Designing a minibinder for an enoyl-CoA hydratase-related protein

The target is an enoyl-CoA hydratase-related protein from Pseudomonadota, possibly a single domain of it. Its binding site combines strands available for backbone pairing, helices bearing both hydrophobic and polar side chains, and nearby loops.

Target sequence: VSARNAVFVMAYSNVALSPDGGGSWSLAQALPRQIATEILMCGDRMNAERLHTLGLINRIAEPGQVLDTALALAEQLNARAPNVLASIKDLLAEAPHNSLTQHLGHERDHFVKNLHHANGGAGITAFLEKRTPRYE

The starting binder has 67 residues and reaches the target mainly through its first strand, fourth strand and helix.

Starting sequence: SKPYIVVFDPDKTIAELADRVDAANKRAADNGIEIVYVGPEDDDDDEYFASVELDDGFTFNFLLGRQ

This is the structural model for those sequences.
């Protein structure tokens, strides 16, 4: 979540440095190569709207509403099954390093684990009973 | 690993929001969510160096400022 008035600069090339901390790897994974190249080579000022259009930011909020917007998103996630959210995050993080066959194995392992979790099926049961689910 | 929400607000210092961020993280801790605030240390900074460390060990380093 970013304030609308935030400005971002990948400033490495502006001071004759190359990226560190995995910045070039992360941008290459997240963006078309020509866009990641421009960001790193030109070092231009980028507004929050630009980053949102590129898919690097999920939400833009007005100044003074940024933390409240983040809390609303946190509350939405808090209503979900924590074991499932953890699995989704882990699966997405490892996907760039896996072949499809390897990743299908990891998906199966997470699916079976979550199916046998205490939260397994609680959402479907709550839906059929027309109530809000509660997860552990 | 737990979900996290990264917040970029150039108009609020870390000190100004520390209690709200700590309270939000205490509320979120029961559900395994973390809020990571990225903002200036001082009111007077027009642009400041920002570093965001993600769970995968990746670090983003950039200048954060306001329009």
């Amino acid at each position: 979540v970013s304030a609308r008035n935030a400005v971002f600069v990948m400033a490495y090339s502006n001071v004759a440095l190359s990226p560190d901390g995995g910045g070039s790897w992360s941008l290459a994974q997240a963006l078309p190569r020509q866009i990641a190249t421009e960001i790193l080579m030109c070092g231009d000022r980028m507004n929050a709207e630009r980053l949102h259009t590129l898919g690097l930011i999920n939400r833009i909020a007005e100044p003074g509403q940024v933390l409240d917007t983040a809390l609303a998103l946190a509350e939405q996630l808090n209503a979900r099954a924590p074991n499932v959210l953890a699995s989704i995050k882990d699966l997405l993080a490892e996907a760039p390093h896996n072949s499809l066959t390897q990743h299908l194995g990891h998906e199966r392992d997470h699916f079976v684990k979550n199916l046998h979790h205490a939260n397994g099926g609680a959402g479907i049961t709550a839906f059929l009973e027309k109530r809000t689910p509660r997860y552990e | 690993s737990k979900p996290y929400i990264v917040v970029f607000d150039p108009d609020k210092t870390i000190a100004e929001l520390a209690d709200r961020v700590d309270a939000a993280n205490k509320r979120a801790a029961d559900n395994g969510i973390e809020i990571v605030y990225v903002g200036p240390e001082d009111d007077d900074d027009d642009e400041y160096f920002a570093s965001v460390e993600l769970d995968d060990g990746f670090t983003f380093n950039f200048l954060l400022g306001r329009q």

All structures and outcomes here come from computational prediction rather than measurement, and real binding may differ. Each round changes the parent sequence, meaning the best design so far, and is compared with it. Changes always refer to the binder, and when several come together, their individual effects remain uncertain.

What does P3E/V6L/I35Y/L63I do to the starting design? Predicted affinity is about the same, so the parent sequence stays. Binder E3 trades contact with target L85 for a salt bridge to K89, and the larger Y35 spreads across target A70, L71 and A74. Meanwhile, I63 loses target A11, and binder S1 shifts its hydrogen bonding from target D90 to K89. These gains and losses may cancel.

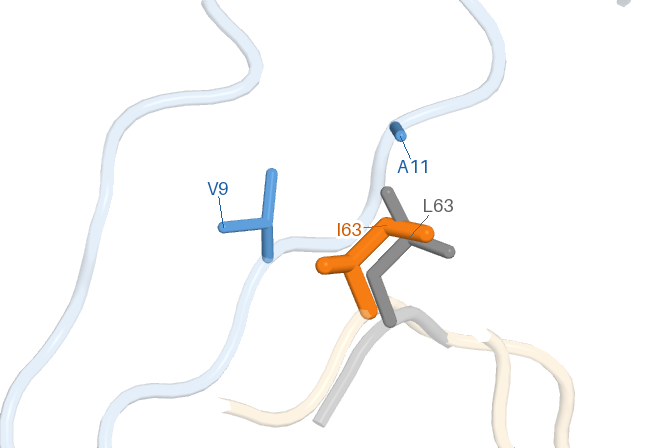
L63I is shown beside target V9 and A11, with the old side chain gray, the new one orange and target residues blue. Here and below, any dashes link polar atoms that lie close in one sampled model; the description keeps to bonds found in a majority of the models.

How does D11L/A24R/R27L/L63R fare? It is predicted to impair binding and is dropped. No reliable bound structure emerges, so only the old contacts offer clues. Binder D11 hydrogen-bonds to target N5, which a leucine side chain cannot do. Binder A24 rests against target L71, and L63 against target V9 and A11, nonpolar surroundings that probably suit arginine poorly.

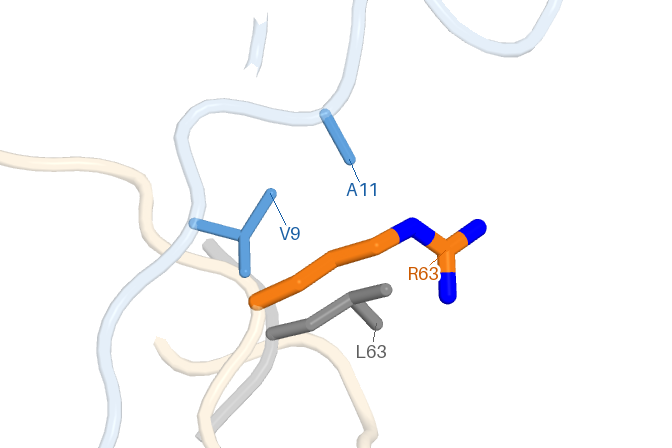
L63R is shown with target V9 and A11.

What follows from P3I/V6I/F58I/N61F? Predicted binding is essentially unchanged, and the set is not kept. Binder I3 and I6 preserve the contacts of the residues they replace, but I58 only grazes the area around target W25 that phenylalanine covers. Binder F61 lays its ring against target Y12 and D20, giving up asparagine's side-chain hydrogen bonds while making one to Y12 that involves the backbone. The new packing may offset the losses.

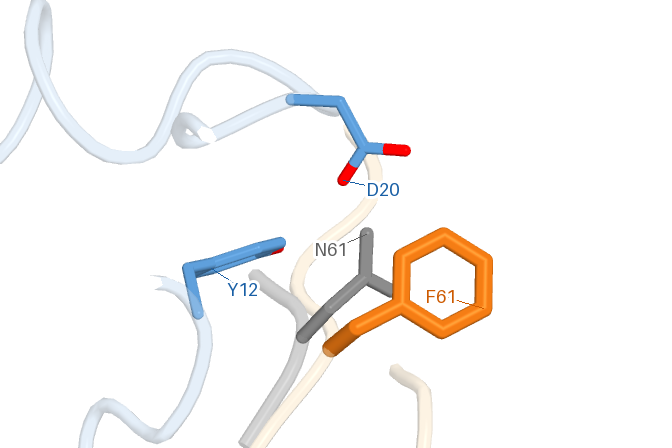
N61F appears beside target Y12 and D20.

What is the effect of P10H/E47P/L63V? Predicted affinity is lower, and the variant cannot be placed on the target with confidence. In the parent sequence, which stays, P10 sits against target N5 and A6, E47 forms a salt bridge with target R45, and L63 touches target V9 and A11. Proline at 47 removes a charge and a backbone hydrogen-bond donor, so it may disturb both that bridge and the binder's third strand.

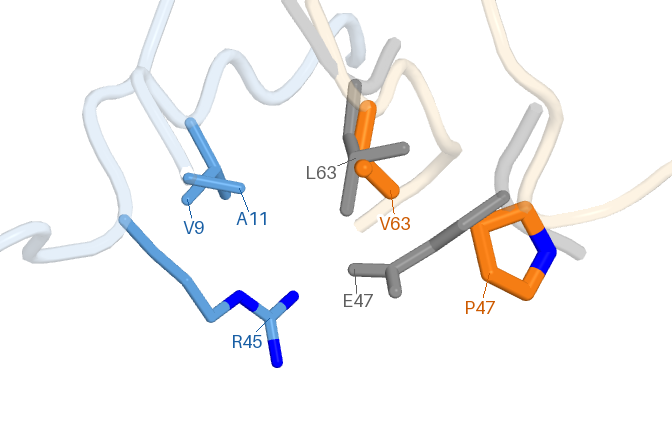
L63V and E47P are drawn with target V9, A11 and R45.

How does V6M/F58M/F60L/F62Y compare? The predicted effect is negative, and the changes are discarded. The original fourth strand sets phenylalanines against the target: F58 on target G22 and W25, F60 on target S26, and F62 on target F8. Replacing two rings and adding a hydroxyl to the third might loosen this surface, though the variant's position is too uncertain to tell.

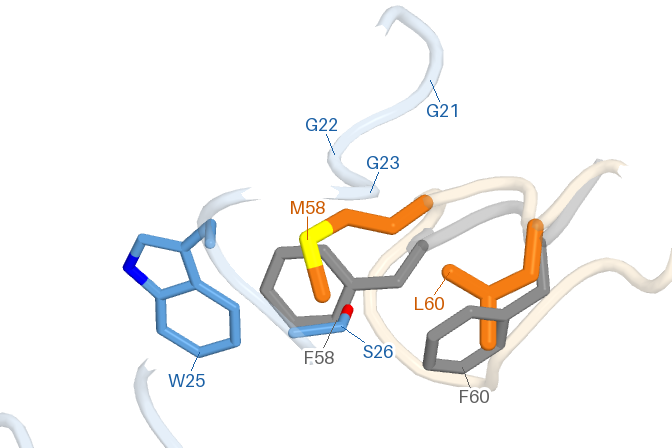
F58M and F60L are shown near target G21, G22, G23, W25 and S26.

What happens with N61M/L64A? The pair is predicted to weaken binding and is left behind, with no dependable model of its complex. Methionine cannot reproduce the hydrogen bonds from binder N61 to target Y12 and D20. Alanine has far less surface than binder L64 to offer target F8. Either loss could matter.

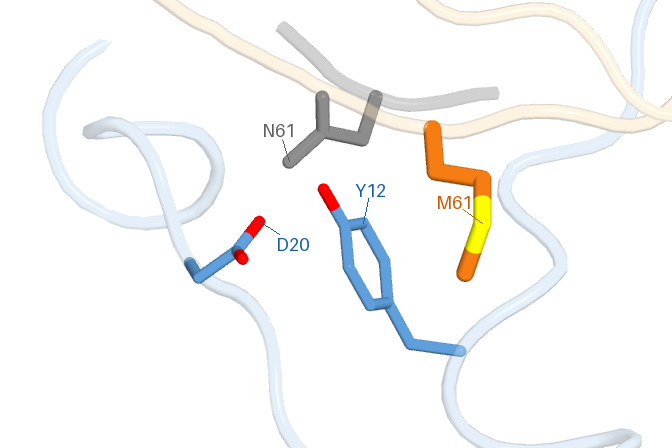
N61M is shown next to target Y12 and D20.

And what of F60R/L64A? Predicted affinity is lower than for the parent sequence, which is retained, and the binding arrangement is unresolved. A flexible, charged side chain replaces the binder ring that lies against target S26. This round and the previous one share L64A, which casts suspicion on shortening that leucine, but neither tests it alone.

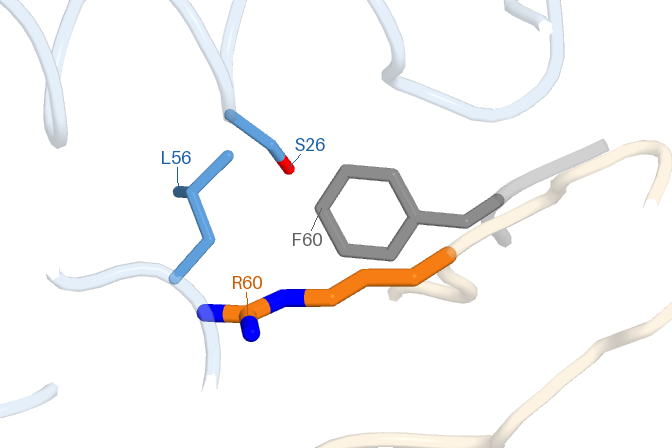
F60R appears with target S26 and L56.

Where does K2R/R20N/G65Q lead? It is predicted to impair binding, yields no trustworthy placement and is set aside. On the binder's helix, R20 leans on target L67 and forms a salt bridge with D68, a double role that short, neutral asparagine is unlikely to fill. Glutamine might also crowd position 65, where the binder backbone pairs with target V7.

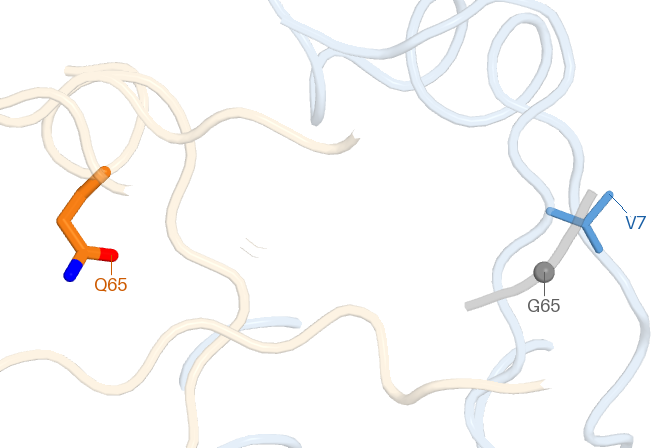
G65Q is shown near target V7, with the variant laid onto the parent sequence's pose.

How does S1Y/F8L affect the design? The predicted effect is negative, so the parent sequence stays, and the variant's place on the target is uncertain. Binder S1 hydrogen-bonds to target D90, an arrangement that bulky tyrosine may upset. Binder F8 pairs its backbone with target V1 and A3 and rests its ring against target S2 and F8. Leucine could keep the backbone bonds but may fill that space less well.

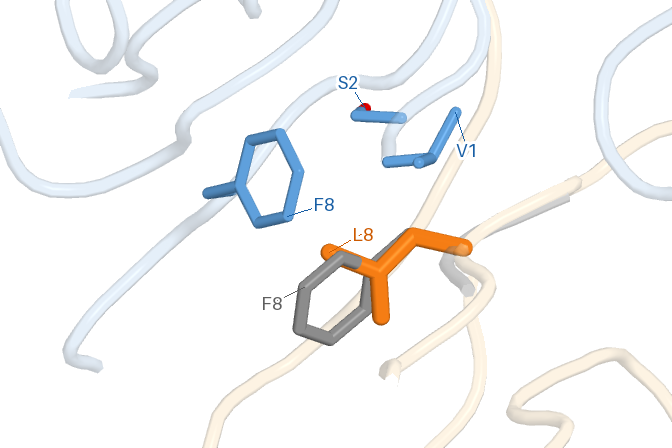
Binder F8L is shown with target V1, S2 and F8.

What does A28S/G65S bring? Predicted affinity is higher, and this variant becomes the parent sequence. Binder A28 hardly reaches target N78, whereas serine's hydroxyl makes a hydrogen bond to it, a plausible source of the gain. Binder S65 keeps the backbone pairing with target V7. Elsewhere, binder V7 moves from target V66 to A70, while binder Y4 and A24 loosen their contacts.

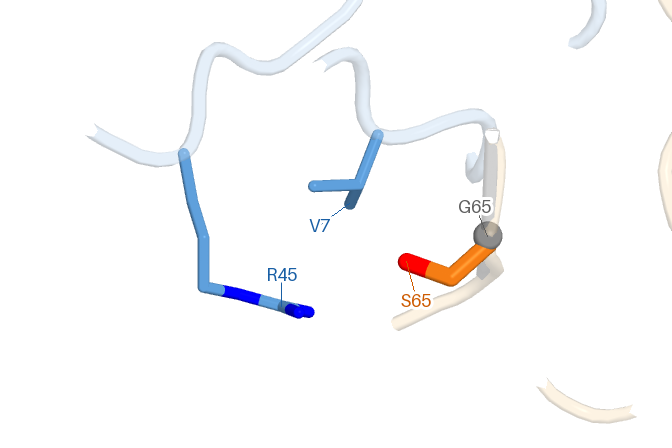
G65S is drawn beside target V7 and R45.

How does the design respond to P10V/L17A/L63I? The set is predicted to strengthen binding and is carried forward. Binder V10 touches target N5 and A6 as proline does, and I63 keeps the backbone bond to target V9 while losing A11. The small A17 largely withdraws from target L67, as does binder V21, and binder Y37 now meets it. These contacts do not clearly explain the gain. Valine and isoleucine favor extended backbones, which might help in or beside a strand.

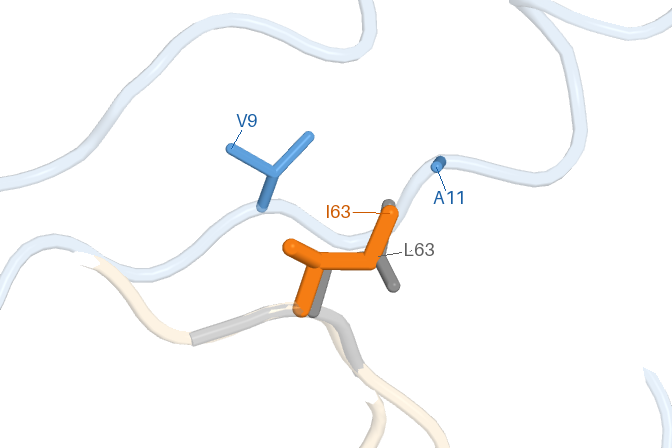
L63I is shown alongside target V9 and A11.

What comes of Y4G/F8H/A24S/I63F? Predicted affinity is far lower, so the parent sequence stands. Binder H8 retains the contacts with target V1, S2, A3 and F8, and F63 reaches target A11. However, backbone hydrogen bonds from binder T59 to target G21 and binder S1 to target D90 disappear. The contacts account poorly for so large a drop. Glycine may destabilize the first strand, and polar histidine may be a poorer neighbor for target F8.

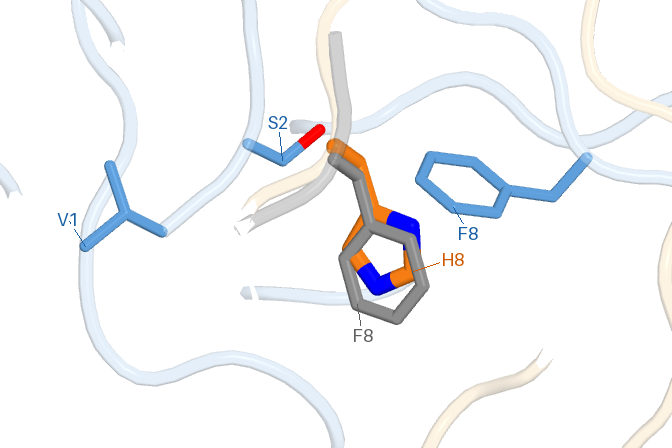
Binder F8H appears with target V1, S2 and F8.

What about P3I/V6I/K12E/F58R? The predicted effect is positive, and all four changes enter the parent sequence. Binder I3 settles against target L85, which proline only brushes at this stage. Binder I6 keeps its backbone bond, R58 still lies against target W25, and E12 eases away from target L67. Binder R27 gains a salt bridge to target E75, while binder D55 loses its bridge to target K89. Since P3I/V6I also appears in a neutral round, any benefit from it may depend on the accompanying changes.

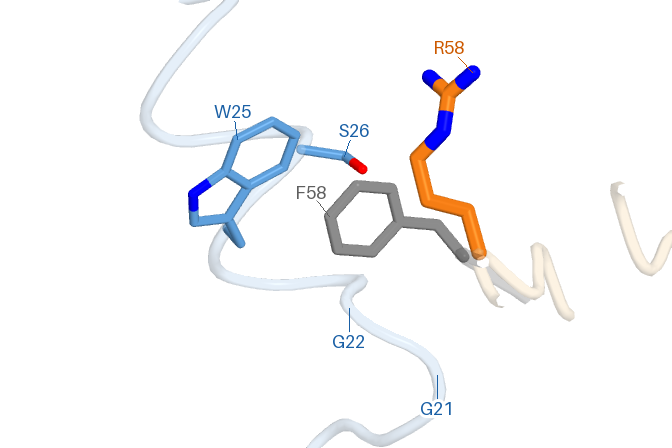
F58R is shown among target G21, G22, W25 and S26.

How does V10P/N31D/I63L turn out? It is predicted to weaken binding greatly and is rejected. Binder positions 10 and 63 return to their starting residues without changing target partners. Binder D31 still touches target N78, but loses asparagine's hydrogen bond to it and the contact with target P82. Aspartate's inability to donate that bond may contribute, as may the two reversions.

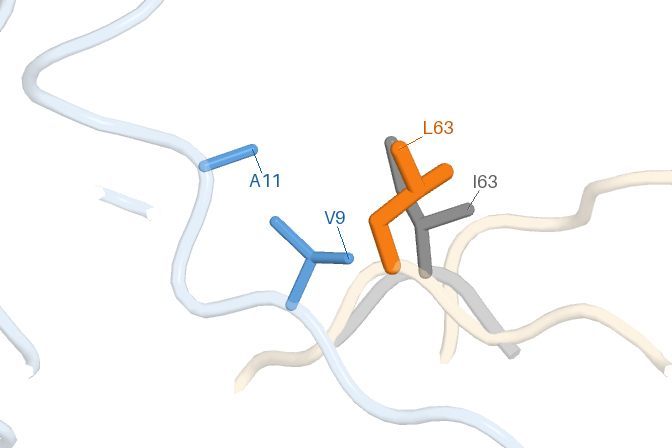
I63L is drawn with target V9 and A11.

What does S1Q/D9W/V10N do? The predicted effect is strongly negative, and none of it is kept. Binder Q1 touches target K89 in place of hydrogen-bonding to D90, and the bulky W9 meets target A3 rather than V66. Binder N10 has no lasting contact, and its neighbor D11 loses the hydrogen bond to target N5. This suggests that the loop after the first strand has lost its hold.

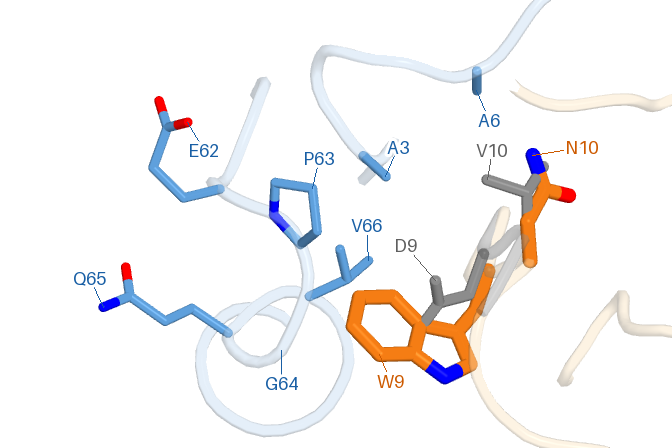
D9W and V10N are shown with target A3, A6 and E62 through V66.

How does V10K/F60T/N61F perform? Predicted affinity is much lower, leaving the parent sequence in place. Binder F61 lies against target Y12 and D20, now without hydrogen-bonding to either. Binder K10 still touches target N5 and A6, but binder Q67 lets go of N5. Position 60 makes only faint contact before and after. Lost hydrogen bonds may matter, although N61F also occurs in a neutral round and cannot simply take the blame.

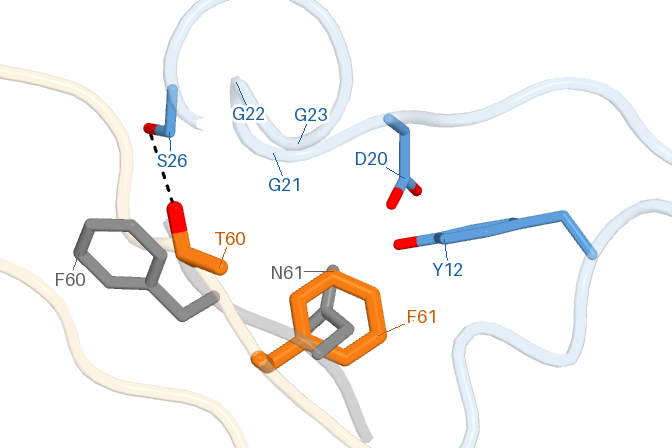
N61F and F60T appear near target Y12, D20, G21, G22, G23 and S26.

What results from E53M/R66K? Predicted affinity holds roughly level, and the pair is not adopted. Neither residue at binder position 53 contacts the target consistently. At 66, lysine keeps arginine's positive charge and merely skims target N5, V7 and R45 in the same way. Both positions seem peripheral.

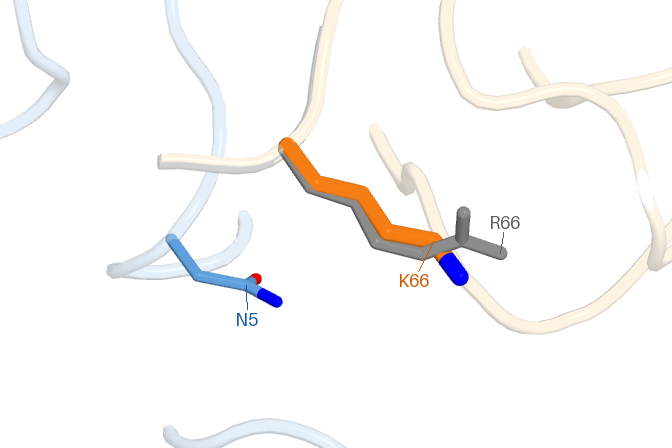
R66K is shown beside target N5.

What happens with R20E/F62L/S65T? These changes are predicted to impair binding and are not retained. Binder E20 puts a negative charge near target D68, where arginine makes a salt bridge, and also loses target L71. Binder L62 keeps target M10 but no longer reaches target F8, while T65 preserves the backbone pairing. Charge repulsion and reduced packing are both plausible causes.

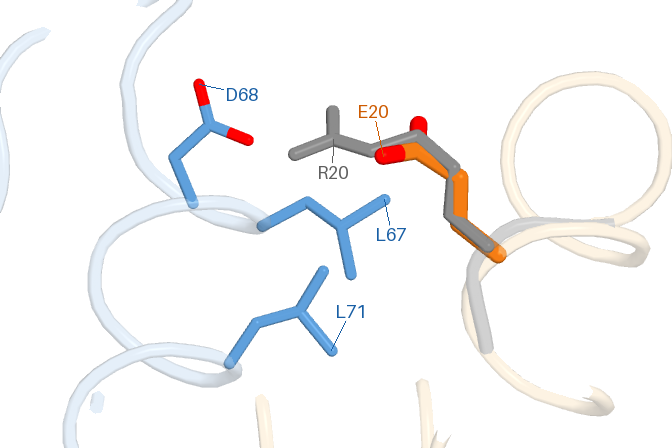
R20E is drawn with target L67, D68 and L71.

The best design overall carries P3I/V6I/P10V/K12E/L17A/A28S/F58R/L63I/G65S. Its predicted affinity is far higher than that of the start, and its interface is modelled with confidence.

Final sequence: SKIYIIVFDVDETIAEAADRVDAANKRSADNGIEIVYVGPEDDDDDEYFASVELDDGRTFNFILSRQ

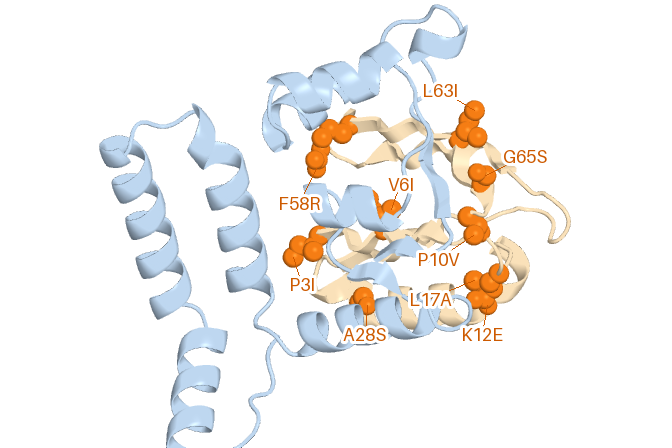
The whole final complex is shown with the target pale blue, the binder pale orange and the side chains that differ from the start as orange spheres.

The predictions favor a binder that pairs two strands with this target's backbone, with binder positions 6 and 8 meeting target V1 and A3, and binder 59, 63, 65 and the nearby loop residue 67 meeting target G21, V9, V7 and N5. Around those bonds they favor hydrophobic side chains: binder F8, F62 and L64 against target F8, valine at 10, isoleucine at 63, and binder I3, I5, V7, I33 and I35 along the target's helices. The preferred polar partners are arginines at binder 20 and 27 for target D68 and E75, serine at 28 and asparagine at 31 for target N78, aspartate at 11 for target N5, and asparagine at 61 for target Y12 and D20.

The predictions disfavor sets of changes that shrink the side chains around target F8 or make them more polar, remove the positive charge at binder 20, put an acid at 31, introduce glycine at 4 or proline at 47 within the binder's strands, or replace valine at 10 with proline or a polar residue. Since every round changes several positions, each of these preferences remains an inference.